# Side-chain changes in a minibinder against a LytTR family regulator

The target, a LytTR family transcriptional regulator from Eubacteriales: MKINKYHQKDIKEDYVDIHYRELNPQISGLFEYLDAMNTVIGAKDQEQRIIHLSEIYYCEVVDRKCFAYLDHDVYELDFTLQGLLETYHANGLIRISKSMCVNVFKVLRMDVDFNMRMKLRLTNGETVLLNRSYKNAFMKYIRELTGRDES

The starting 91-residue minibinder: MTAQERLEALAAEVLARVRGGEVVEVRATRPDDPDYVATQTFYFDDEGRLVAIYQDPDGDETETESDEPDPARYILRRLEALRATHPRLEI

Predicted structure:
């Protein structure tokens, strides 16, 4: 594995580029390590905890505050929804309505009901609605993230 | 009774009523702003899925559904978010 290291004082944030020909255990291990570094602070009552982004199923804005829904719990995030999405663009969070985003890695399948509403079934048995105005951006994000249209 | 215990009791009451076939609307209000009303509505649809609809004071809606094995926890999570921003919840 070739590794290039660059010290650049003028960059806005640290980053890692991973170029691979085929997924293998070594590359998957790097993904798992890097994904575990992506966390936010969630608040409930007087308690705070570190939330890994992989624990989040969806976020919803309630009264101008952003809430992350985990499997059994909900936490307030110190983010606007837009700020969250801009910060964690590559982590699979994508807007599905004016006030909601979903973790695409939690989506099992997508269905369309007779009213033309796209339903996103999640791995925890919940379903969220993809607003019609956000459908094209959502599908573009999926194609770019997965690379399926290129293979 | 603590605020959390009251919220858990509210979630249990909501579940009992929706299992009885009701559409249950939980109203979220603020004593210091009488024009501020938001709602969280719960019901079982014809396919047996638990539907939750949040409507903010401007009338904008979001919807989720669940067929998870713990519907009480699903209701509680949504009421916890609502309670965190609204001091009064009532059916």
């Amino acid at each position: 594995m070739k590794i290039n290291k660059y010290h650049q004082k003028d960059i806005k944030e640290d980053y890692v580029d991973i170029h691979y020909r085929e997924l293998n255990p070594q590359i998957s291990g790097l993904f798992e390590y890097l994904d575990a570094m992506n966390t936010v602070i969630g608040a409930k009552d007087q308690e705070q905890r570190i939330i890994h982004l992989s624990e989040i199923y969806y976020c919803e804005v309630v009264d101008r505050k952003c809430f992350a829904y985990l499997d059994h719990d909900v936490y307030e995030l110190d983010f606007t929804l837009q700020g969250l999405l801009e910060t964690y663009h590559a982590n699979g969070l994508i807007r599905i309505s004016k006030s909601m985003c979903v973790n695409v890695f939690k989506v099992l399948r997508m269905d369309v009901d007779f009213n033309m509403r796209m339903k996103l079934r999640l791995t925890n048995g919940e379903t969220v609605l993809l607003n019609r105005s956000y459908k094209n951006a959502f599908m573009k994000y999926i194609r770019e993230l997965t690379g399926r249209d290129e293979s | 009774m603590t605020a959390q215990e009251r919220l858990e009791a509210l979630a249990a009451e909501v579940l009992a009523r929706v299992r009885g076939g009701e559409v249950v609307e939980v109203r979220a209000t603020r004593p210091d702003d009488p024009d501020y009303v938001a709602t969280q509505t719960f019901y079982f649809d014809d396919e047996g899925r638990l539907v939750a609809i949040y409507q903010d004071p401007d009338g904008d809606e979001t919807e989720t559904e669940s067929d998870e094995p713990d519907p009480a926890r699903y209701i509680l999570r949504r009421l916890e978010a609502l309670r965190a921003t609204h001091p009064r919840l009532e059916i």

The site is mostly β-sheet. The binder's strand 4 and the following loop make backbone hydrogen bonds to target T127 and G125, with acidic side chains meeting target K98, R117, K119 and R121. The binder's helix 2 lies across target F67, Y69 and V74, and its loops gather around target D63.

All structures and shifts in binding here are predictions, not measurements. Each mutant is built on and compared with the reference, the best binder so far.

## S66E and R77K

Binder S66 only grazes target G125 and E126, whereas R77 rests against target Y69 and H72 through V74, hydrogen-bonds to the L70 backbone and salt-bridges E126. The changes are predicted to render the binder less potent. K77 keeps most of these contacts, so I suspect E66, which puts a negative charge beside target E126.

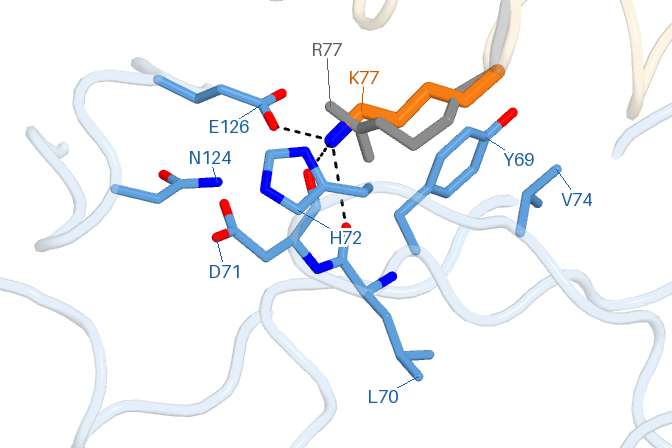
R77K beside target Y69, L70, D71 and E126, with the old side chain gray, the new one orange and target residues blue. Dashes in these pictures mark polar contacts in a single prediction; some don't hold up in repeat predictions, and the text doesn't count them.

## Y54I and R73I

Binder Y54, on strand 3, leans on target V62, and R73 hydrogen-bonds to target H72. The computed effect is a decrease in binding. I73 still touches H72 but cannot hydrogen-bond, and I54 hardly reaches V62. Lost reach at 54 is a plausible cause.

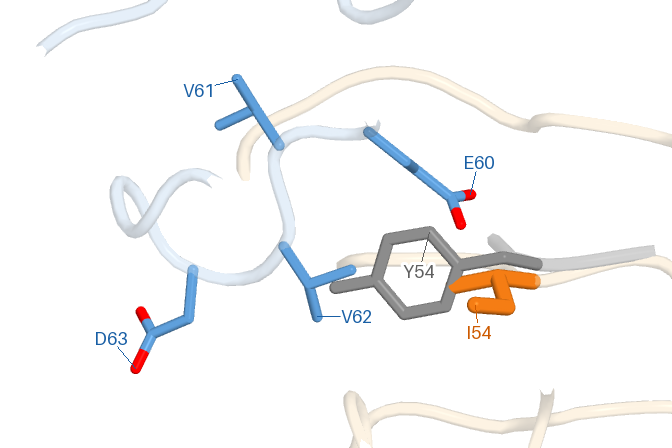
Y54I beside target E60 and V62.

## E65Q and A81D

Binder E65 salt-bridges target K119, and A81 sits against target F67. This mutant is expected to bind far less strongly. No reliable pose emerges, though burying a carboxylate against an aromatic ring would likely be costly.

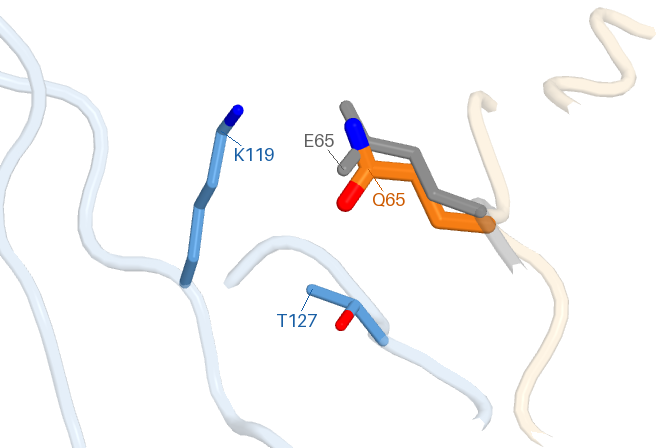
E65Q laid onto the reference pose, near target K119 and T127.

## R73N and R77W

Both binder arginines touch target H72, and R77 also reaches target Y69 and E126. The modelled grip is far looser than before. The mutant cannot be placed with confidence; perhaps a rigid, neutral indole fits poorly where a flexible cation lay.

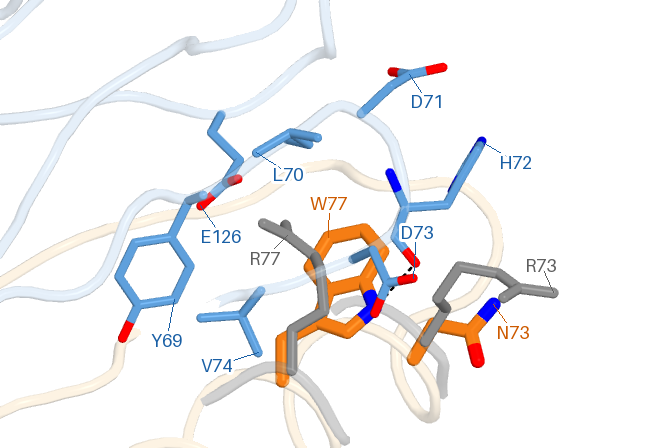
R77W and R73N near target Y69, H72 and E126.

## S66A, R73N and L82E

Binder S66 and L82 sit at the fringe, near target E126 and V62 respectively, while R73 bonds to target H72. Against the reference, predicted binding is about equivalent. A66 and E82 stay marginal, and N73 hydrogen-bonds to target H72 and the D71 backbone. That tolerance points to R77W as the previous mutant's trouble.

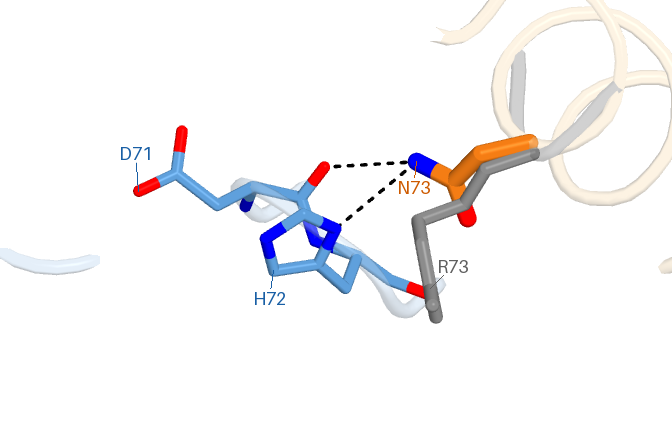
R73N beside target D71 and H72.

## Y74M, A81G and L82I

On binder helix 2, Y74 contacts target E126, A81 meets target F67 and L82 brushes target V62. The predicted grip loosens sharply. There is no trustworthy pose to read, but glycine removes the methyl facing F67 and may destabilize the helix.

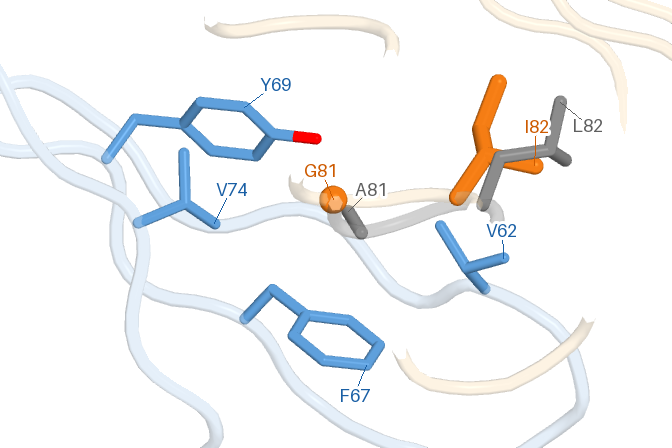
A81G and L82I near target V62, F67, Y69 and V74.

## T62V, Y74F and T85V

Binder T62 hydrogen-bonds to target E60, Y74 touches target E126, and T85 lies against target D63, K65 and F67. Removing these hydroxyls renders the binder much less potent in the prediction. All the new side chains still pack, but the bond to E60 goes, as does binder D67's backbone bond to target G125. Disturbed pairing along strand 4 may be responsible.

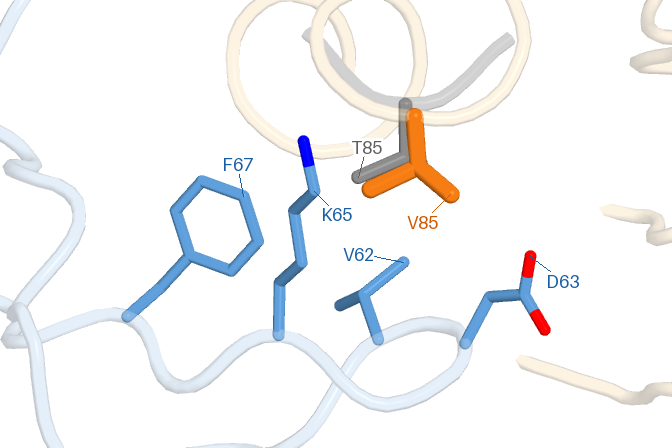
T85V among target V62, D63, K65 and F67.

## D60V, E63Y and E80S

These binder carboxylates pair with target K98, R117 and K44, respectively. The computed result is a decrease in binding. Y63 keeps a contact with target L129, but V60 and S80 contribute little, and each bridge is gone. Their combined loss probably matters against so basic a surface.

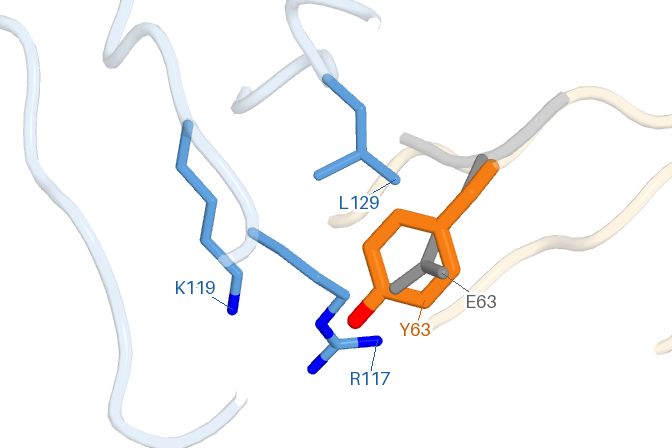
E63Y near target R117, K119 and L129.

## R77T and T85Y

Binder R77 spans target Y69, L70 and E126, while T85 touches target D63, K65 and F67. The mutant is expected to bind less strongly. T77 gives up Y69, L70 and E126, presumably for lack of length, and Y85 loses F67. Either could account for the drop.

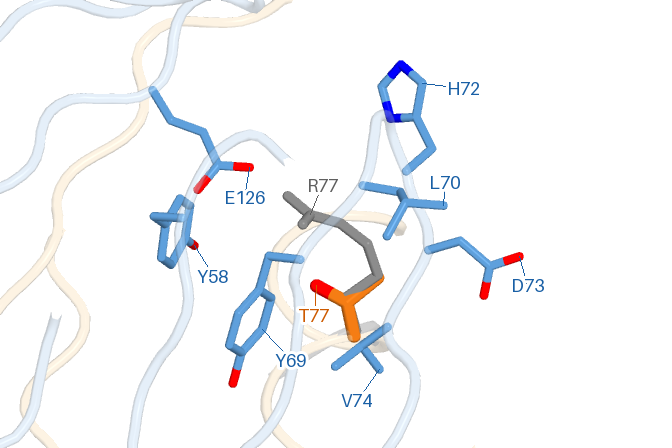
R77T near target Y69, L70, H72 and E126.

## Y74F and A81V

Binder Y74 rests on target E126, and A81 touches only target F67. The modelled grip is tighter than before, and this mutant becomes the reference. F74 keeps its contact, V81 reaches target V62, F67 and V74, and binder R78 gains target Y69 and E126. Valine probably fills a hydrophobic patch, consistent with the losses in mutants carrying aspartate or glycine there, though neither change is tested alone.

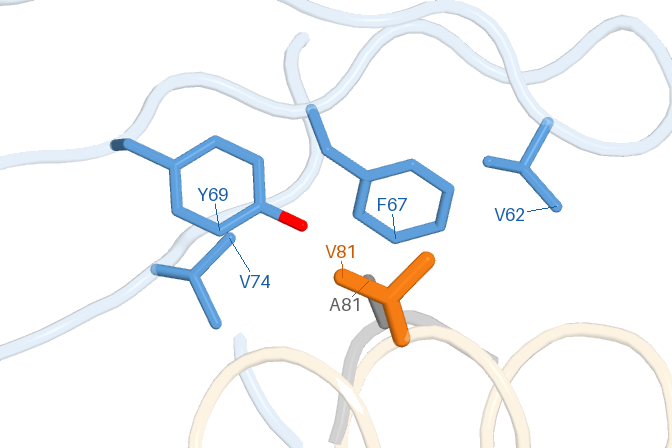
A81V among target V62, F67, Y69 and V74.

## R30H, T64L and D67W

Binder R30 and D67 salt-bridge target D63 and R121, respectively, and T64 touches target Y58. Against the reference, predicted binding is far weaker. L64 adds target V128 and W67 lies against R121, but both bridges vanish. Extra packing apparently cannot replace them.

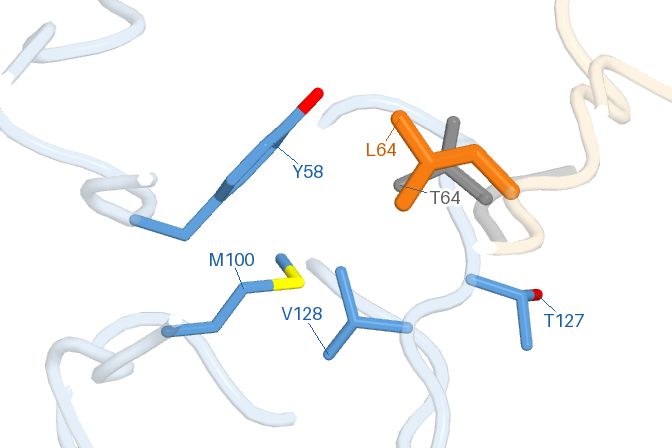
T64L near target Y58 and V128.

## T85V and H86F

Binder T85 now touches target V62, D63 and F67, and H86 also contacts D63. The computed grip tightens, and both changes are carried forward. V85 meets D63 and F67, F86 stays on D63, and binder V81 gains target Y69. A less polar helix end may seat better, which suggests T85V was not the main liability alongside T62V.

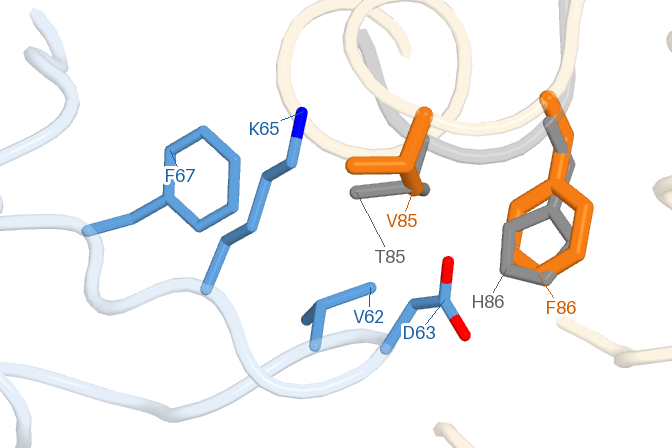
T85V and H86F near target V62, D63 and F67.

## D33Q, E68G and R77K

Binder D33 has no lasting contact, E68 touches target N124 and G125, and R77 still bridges to target E126. These changes are predicted to render the binder more potent, and all enter the reference. K77 keeps the bridge and adds target H72 and a bond to the D71 backbone; G68 scarcely touches, and Q33 stays clear. R77K accompanied a loss when paired with S66E, so context may matter: that mutant added an acid near target E126, whereas this one removes one.

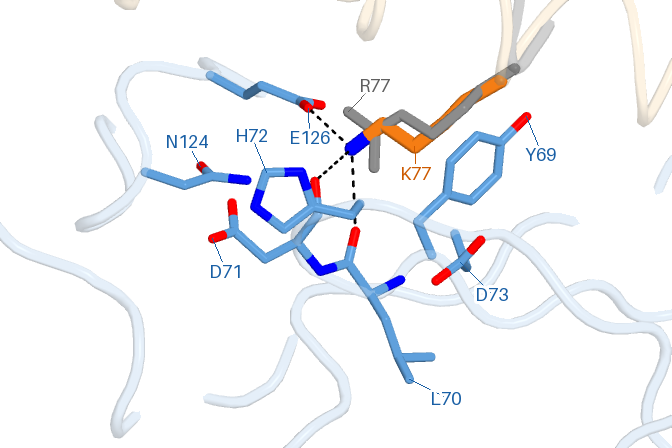
R77K beside target Y69, L70, D71 and E126.

## Q33E and R73G

Binder Q33 is off the interface, and R73 now merely leans on target H72. The computed change in binding is essentially none, so the reference stands. Neither new residue holds a contact, suggesting that the side chain at 73 is dispensable here.

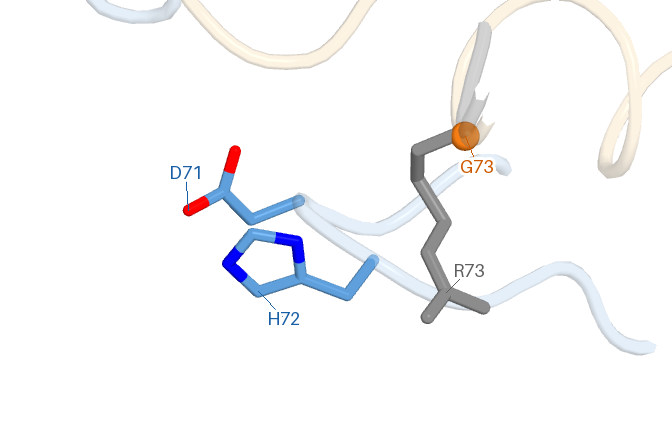
R73G beside target D71 and H72.

## Y54R, E65Q and V85L

Binder Y54 and V85 both touch target V62, and E65 pairs with target K119. The mutant is expected to bind about as strongly and is not kept. R54 retains V62 and salt-bridges target E60, Q65 hydrogen-bonds to K119, and L85 still covers target F67. Barring compensation, this implicates A81D rather than E65Q in their earlier large loss.

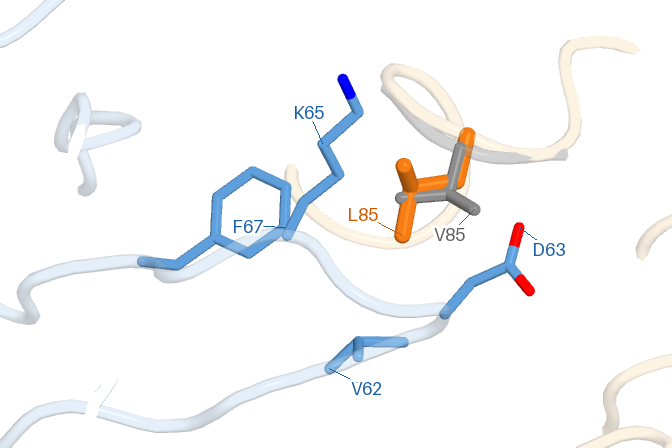
V85L among target V62, K65 and F67.

## E63L, S66T and F86K

Binder E63 salt-bridges target R117, S66 grazes target E126, and F86 rests on target D63. The modelled grip is hardly tighter or looser than before, leaving the reference in place. L63 loses its bridge but keeps target L129, T66 packs against E126, and K86 pairs with D63. Gains and losses may cancel.

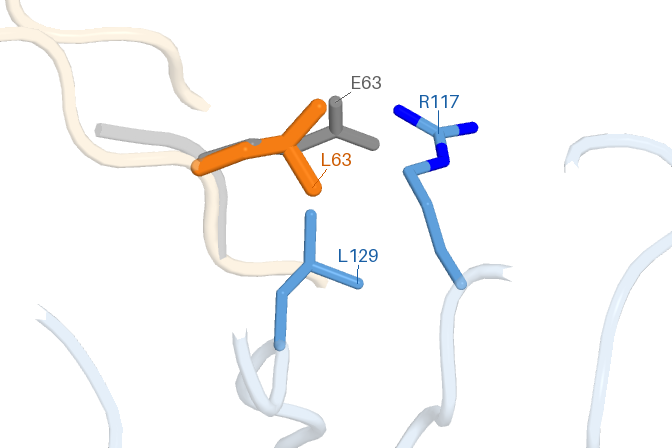
E63L beside target R117 and L129.

## The final design and what the target favors

The best design carries D33Q, E68G, Y74F, R77K, A81V, T85V and H86F. It is predicted to bind far better than the start, with a confidently modelled interface.

Its sequence: MTAQERLEALAAEVLARVRGGEVVEVRATRPDQPDYVATQTFYFDDEGRLVAIYQDPDGDETETESDGPDPARFILKRLEVLRAVFPRLEI

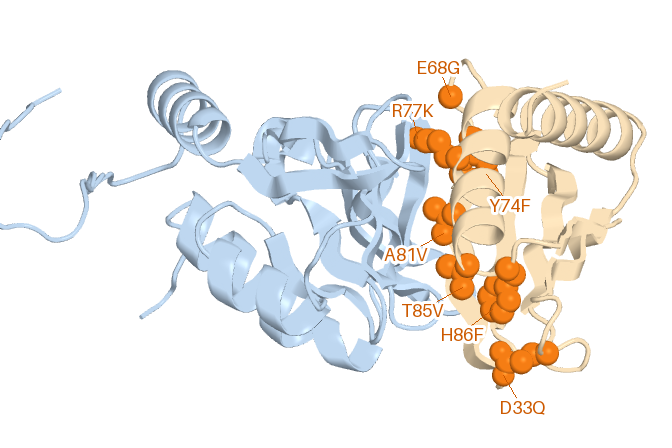
The final complex, with the target pale blue, the binder pale orange and side chains that differ from the start as orange spheres.

The predictions favor a hydrophobic face on binder helix 2: valine at 81 and valine or leucine at 85 over target V62 and F67, with phenylalanine accepted at 74 and 86. Binder position 77 appears to need a long, flexible cation that reaches target E126 and the backbone around L70, and position 54 enough length to touch target V62.

Around that core, they favor intact backbone pairing to target G125 and T127, threonine at binder 62, and complementary charges, notably binder R30 against target D63 and binder D67 against target R121. Binder positions 33 and 73 look permissive. Since every mutant combines changes, these assignments are inferences, but I would avoid aspartate or glycine at 81, tryptophan or a short residue at 77, an added acid near target E126, and removing several salt bridges at once.